The target is a DUF306 domain-containing protein from Bacteroidota.

Target sequence: MQIALKLHLDNTIKINDMKMITMLGICVSTILLSCSANKKINVPAIPLYETKWALKKIHTDAGVENVQTKAFIRFVELNKSAGGNGSCNSFGSSITINNNEISFTGVFSTKMYCEEVQKTEDAYFKQLEKVTRFEIKGNTLSLYQGEKILLEFASE

Starting binder sequence: GFLEFVRRFREKVERGEATPEELMEFMTKFNRRVRTAGKEELLRMARGLQKIVEAAKEKNSPHYERLVQFQMFENDMIEDAIKAQ

Folding the sequences together gives this model.
Amino acid sequence: MQIALKLHLDNTIKINDMKMITMLGICVSTILLSCSANKKINVPAIPLYETKWALKKIHTDAGVENVQTKAFIRFVELNKSAGGNGSCNSFGSSITINNNEISFTGVFSTKMYCEEVQKTEDAYFKQLEKVTRFEIKGNTLSLYQGEKILLEFASE
Amino acid sequence: GFLEFVRRFREKVERGEATPEELMEFMTKFNRRVRTAGKEELLRMARGLQKIVEAAKEKNSPHYERLVQFQMFENDMIEDAIKAQ
């Protein structure tokens, strides 16, 4: 009983932490001080980790696909892992991150076939294997091979 | 039923008998079932997967890292499936 409650509380705490961060952001907005000696108000960048990143664009040599599926990726710092859903299958990978450099190793997926979205999923996974760096601007995560953009995501 | 399949896979992990092919079969069938299962079954599936991950850790299974990764993202899928109901 105590262990099961603790696991539930851990998941609930993570959700509540996101809600509490939002509430604290509102409170900071109402306590704006003119001529504060301490600091300017900074808007935090959306973090790479613990954000659900919805896939929006796949860039290939054939052009740009605007993704219509619910494909997504999350990054988990504790386990140095990334994964999510590729449109049909679940996938996972180990990651290595150094500043804005990132690589995916051991990419795996489940093996269902979904005719309507299979081309989108295949392109997505192919591009993930090539990624060498990332950039976050606003709510957009961009994954690159060197200077070549491969994938674009929006935060949820 | 499907929950019995989950339990049998856990037993294979506990005996050190799960092959890479059996792991892929388990993950694929699990992922497919998330798309159709009701809320009560989804919660029991999540508990079953947790027990598999714990067994893999305790037995030093070569599948442990892959099962942890699968669980993290499958839990997101399960949460989404429950919310949609």

All structures and effects here are computed rather than measured, and rest on a model's assessment of the predicted interface.

## Step 1: Glu74Arg

Glu74Arg, in the binder's fourth helix, gives a predicted loss against the starting design, which remains the baseline. Glutamate hydrogen-bonds to target Ser90, whereas arginine finds no lasting partner, and some packing on target Thr110 and Lys111 also goes. The serine hydroxyl seems better served by a carboxylate acceptor than by a long cation.

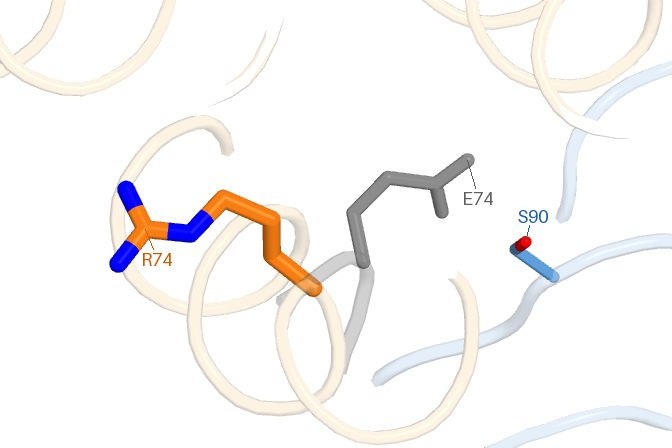
Glu74Arg is shown beside target Ser90, with the old side chain gray, the new one orange and the target blue. Here and below, any dashes link polar atoms that lie close in one sampled model; the text goes by what most predictions agree on, which may be fewer bonds.

## Step 2: Met27Arg

In the second helix, Met27Arg brings a large predicted loss. Methionine lies against target Phe108, but with arginine the binder cannot be placed reliably. Putting a charge into this nonpolar contact is a plausible cause.

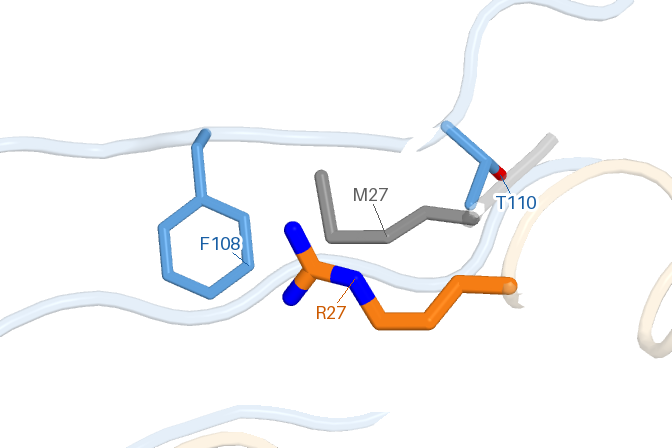
Met27Arg is shown with target Phe108 and Thr110.

## Step 3: Met72Ile

Met72Ile, in the fourth helix, yields a large predicted gain and becomes the baseline. Methionine touches target Val76 and Asn79, and isoleucine keeps only Asn79. However, binder Gln69 gains a hydrogen bond to target Ser81, and binder Phe73 reaches target Val76. The shorter, branched side chain may let its neighbours settle more closely.

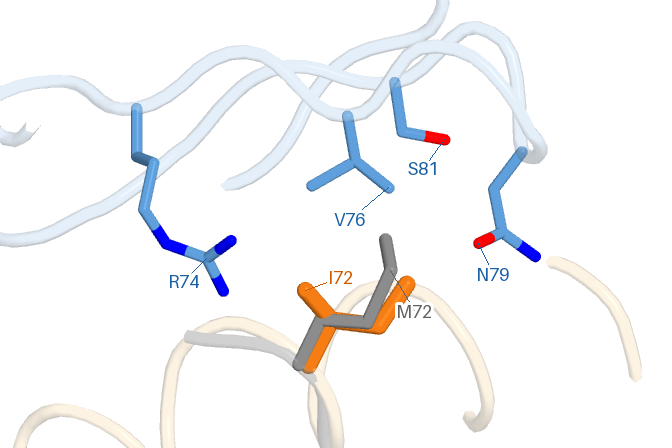
Met72Ile appears among target Arg74, Val76, Asn79 and Ser81.

## Step 4: Gln69Glu

One turn away, Gln69Glu causes a large predicted loss. Glutamine hydrogen-bonds to target Ser81 and Ser94 and rests on Phe108. Glutamate bonds to Asn79 and Ser81 in a shifted pose that also separates binder Met27 from target Phe108. The site probably prefers a neutral amide, able to donate as well as accept hydrogen bonds.

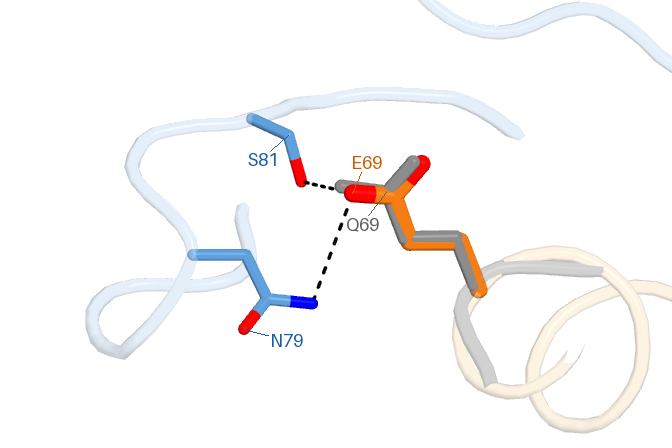
Gln69Glu is shown with target Asn79 and Ser81, the old binder overlaid on the new pose.

## Step 5: Phe73Tyr

The fourth-helix replacement Phe73Tyr produces a predicted loss. Phenylalanine covers a strand surface around target Ala82, Gly83 and Gly84. Tyrosine adds hydrogen bonds to the backbone there but gives up target Val76, Ser81 and Gly92, while binder Gln69 loses both serine bonds. The hydroxyl appears to cost more nearby than it contributes.

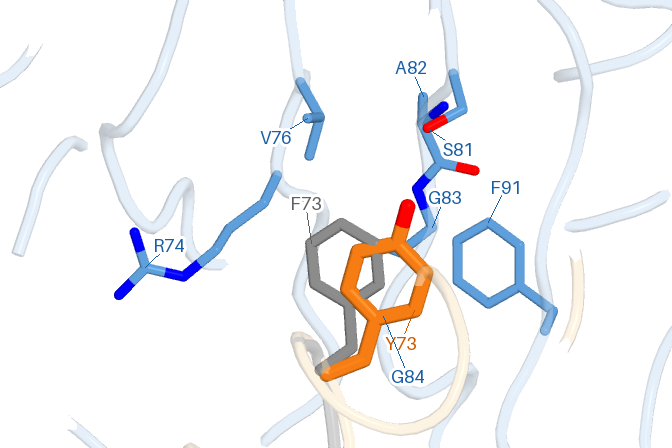
Phe73Tyr is shown over target Ala82, Gly83 and Gly84, the old binder overlaid on the new pose.

## Step 6: Ile72Phe

With Ile72Phe comes a large predicted loss. The ring meets target Val76 in place of Asn79, and binder Gln69 and Phe73 both lose contacts with target Ser81. A rigid aromatic group may be too bulky to let these neighbours sit well.

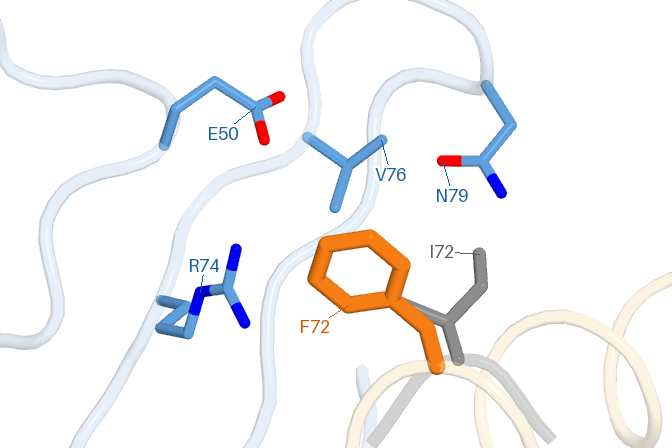
Ile72Phe appears with target Glu50, Arg74, Val76 and Asn79.

## Step 7: Phe73Met

Phe73Met leads to a large predicted loss. Methionine keeps the target's glycines but leaves Arg74, Val76, Ser81 and Ala82 for Ser90, Phe91 and Phe108. As with tyrosine, binder Gln69 loses its two serine bonds, suggesting that position 73 matters partly through its effect on neighbours.

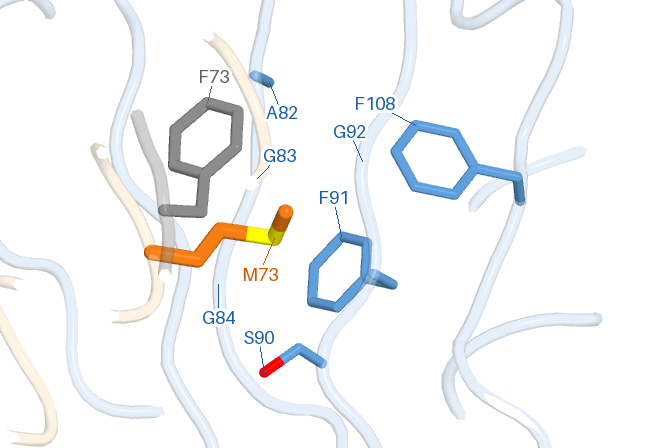
Phe73Met is drawn with target Gly83, Gly84, Ser90, Phe91, Gly92 and Phe108.

## Step 8: Asp76Val

Further along the fourth helix, Asp76Val gives a predicted gain and joins the baseline. A salt bridge to target Arg74 is exchanged for packing on target Phe72, and binder Asn31 gains a hydrogen bond to the backbone of target Ser90. Since water competes for charged groups, covering an aromatic ring may be worth more than the ion pair.

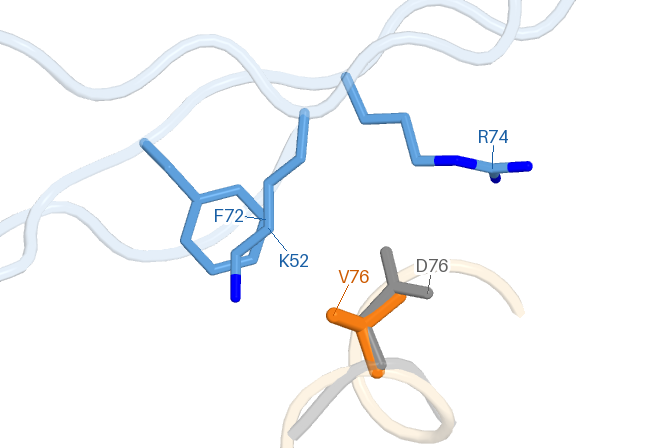
Asp76Val is shown with target Lys52, Phe72 and Arg74.

## Step 9: Phe73Tyr with binder Val76

On the updated baseline, Phe73Tyr results in a large predicted loss. Tyrosine retains most of the ring's packing and hydrogen-bonds to target Ser81 and Ala82. Yet binder Gln69 loses its own bond to Ser81, and binder Ile72 leaves target Asn79. Again, the added bonds seem to come at the neighbours' expense.

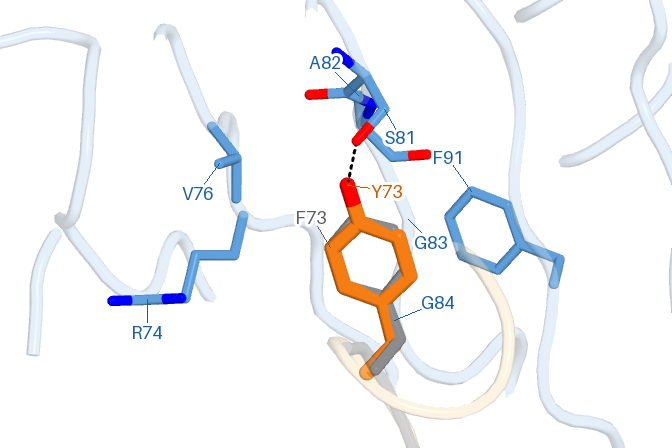
Phe73Tyr appears with target Arg74, Val76 and Ser81 through Gly84.

## Step 10: Arg32Asn

Arg32Asn, in the second helix, leaves the prediction essentially unchanged and is not kept. Both side chains lean on target Met112, so this contact apparently needs neither arginine's charge nor its length.

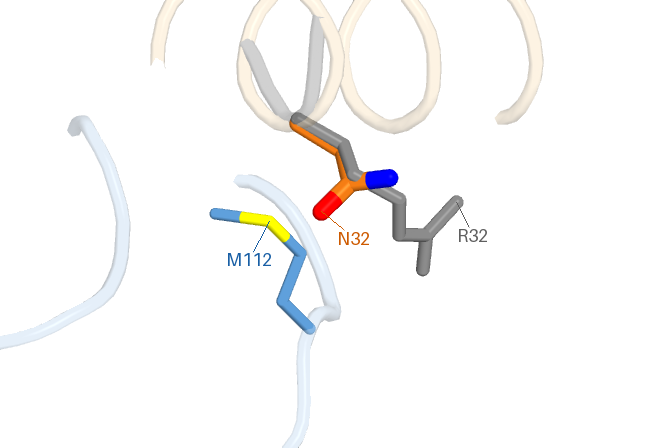
Arg32Asn is shown beside target Met112.

## Step 11: Arg66Gln

Arg66Gln, in the fourth helix, is predicted to be neutral, and arginine stays. Glutamine preserves the contact with target Phe108, which suggests that packing on this ring does not depend on a positive charge.

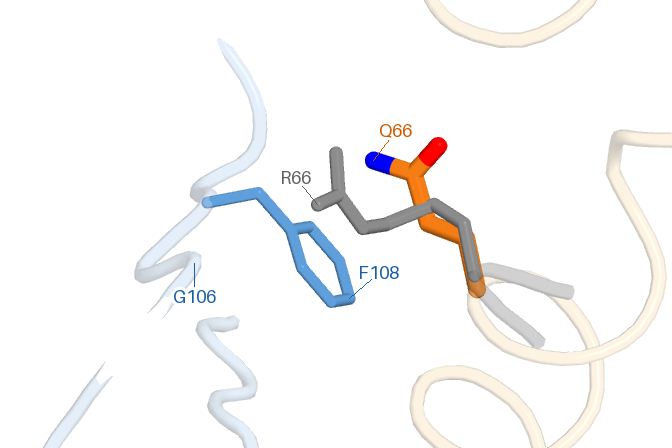
Arg66Gln is drawn with target Gly106 and Phe108.

## Step 12: Thr28His

In the second helix, Thr28His incurs a large predicted loss. Threonine sits against target Lys111 and hydrogen-bonds to its backbone. The histidine variant has no reliable placement, so its contacts are unknown, but a ring may be unable to reproduce the small hydroxyl's close approach.

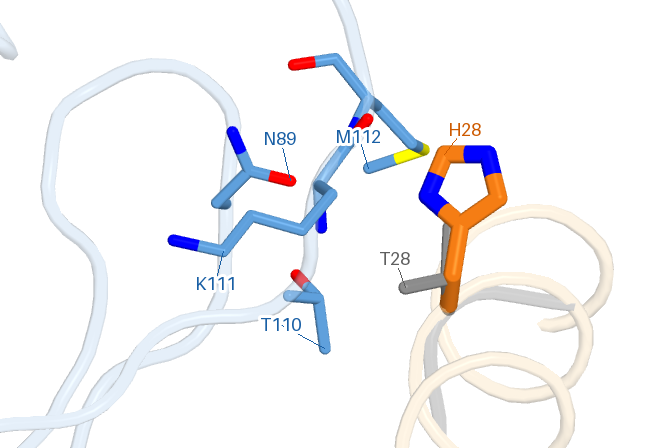
Thr28His is overlaid on the earlier pose, with target Asn89, Thr110, Lys111 and Met112.

## Step 13: Ile72Gln

Ile72Gln makes little predicted difference, so the baseline keeps isoleucine. Packing on target Asn79 gives way to contact with target Val76 and hydrogen bonds to Asn79 and Ser81, while binder Gln69 loses its Ser81 bond. These exchanges may roughly cancel.

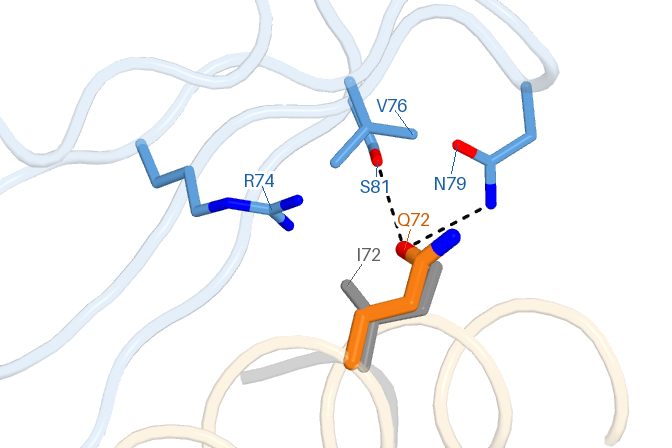
Ile72Gln appears among target Arg74, Val76, Asn79 and Ser81.

## Step 14: Phe73Gly

Phe73Gly delivers a large predicted gain and is carried forward. The ring's broad footprint disappears, and glycine only grazes target Phe72, Gly83 and Gly84. Binder Val68 now reaches target Asn79, Gln69 packs against target Ser81, and Ile72 spreads over target Arg74, Val76 and Ser81 through Gly83, although binder Thr28 and Asn31 lose some contacts. Removing the side chain probably lets the helix lie closer to these glycine-rich strands, outweighing glycine's usual cost to helix stability.

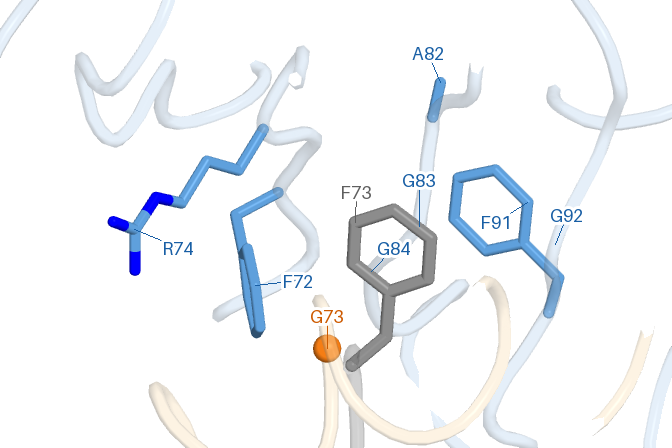
Phe73Gly is shown with target Phe72, Arg74, Ala82, Gly83, Gly84 and Gly92.

## Step 15: Glu65Pro

Glu65Pro has no clear predicted effect and is set aside. Glutamate only brushes target Ser94 in this baseline, and proline makes no persistent contact. Its location near the start of the fourth helix may explain why proline is tolerated.

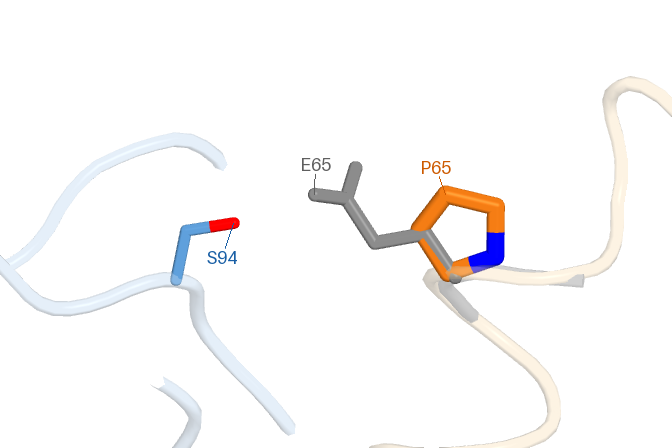
Glu65Pro is drawn with target Ser94.

## Step 16: Ile72Val

After Ile72Val the prediction is about level, and isoleucine remains. Valine holds target Arg74, Val76 and Gly83 but not Ser81 or Ala82, and binder Gln69 loses bonds to target Ser81 and Ser93. The contacts do not explain why this costs so little.

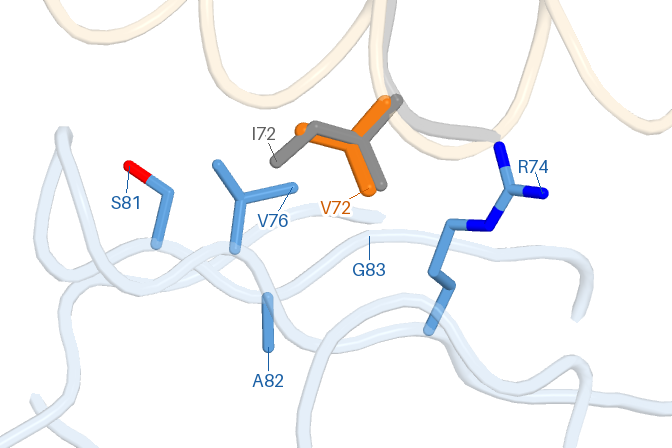
Ile72Val appears with target Arg74, Val76, Ser81, Ala82 and Gly83.

## Step 17: Met24Asp

Met24Asp, in the second helix, brings neither a predicted gain nor a loss and is not adopted. Methionine lies along target Thr110 and Lys111, while aspartate has no stable partner. Binder Thr28 loses its backbone bond to target Lys111, but binder Met27 picks up Thr110, perhaps compensating.

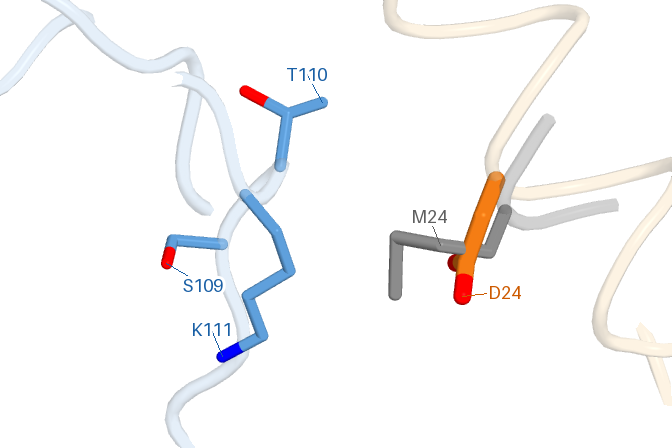
Met24Asp is shown with target Ser109, Thr110 and Lys111.

## Step 18: Met24Gln

Met24Gln is predicted to perform much like the baseline, which stands. Glutamine keeps target Lys111 and trades packing on Thr110 for a hydrogen bond to the Ser109 backbone. Taken with aspartate, this suggests a permissive position.

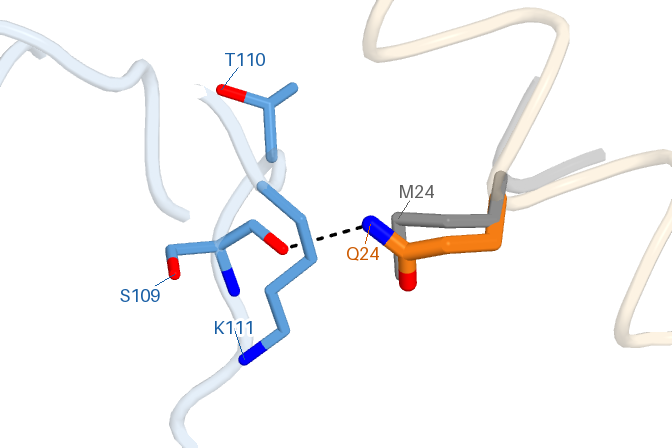
Met24Gln is drawn beside target Ser109, Thr110 and Lys111.

## What the predictions favor

The best design of the series carries Met72Ile/Phe73Gly/Asp76Val and shows a large predicted gain over the start.

Final binder sequence: GFLEFVRRFREKVERGEATPEELMEFMTKFNRRVRTAGKEELLRMARGLQKIVEAAKEKNSPHYERLVQFQIGENVMIEDAIKAQ

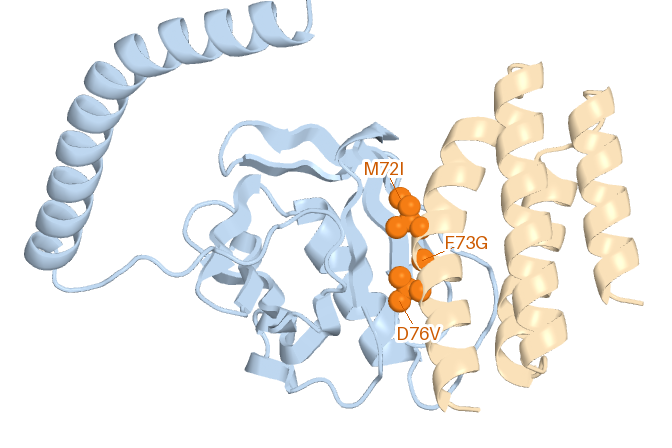
The final complex is shown with the target pale blue, the binder pale orange and the replaced side chains as orange spheres.

The predictions favor a fourth helix that fits closely against the target's strands. Glycine is preferred at binder position 73, flanked by isoleucine at 72 and valine at 76, the latter meeting target Phe72. Position 72 also accepts valine alongside Gly73, or glutamine alongside Phe73. Polar support comes from the neutral amide of binder Gln69, bonded to target Ser81, Ser93 and Ser94, and the carboxylate of binder Glu74, bonded to target Ser90.

Against the target loop from Phe108 to Met112, the favored second helix offers nonpolar Met27 and the small hydroxyl of Thr28. Binder positions 24, 32, 65 and 66 tolerate the replacements tried. The predictions argue against arginine at 27 or 74, histidine at 28, glutamate at 69, methionine or phenylalanine at 72, and bulky side chains at 73, even when they offer extra hydrogen bonds.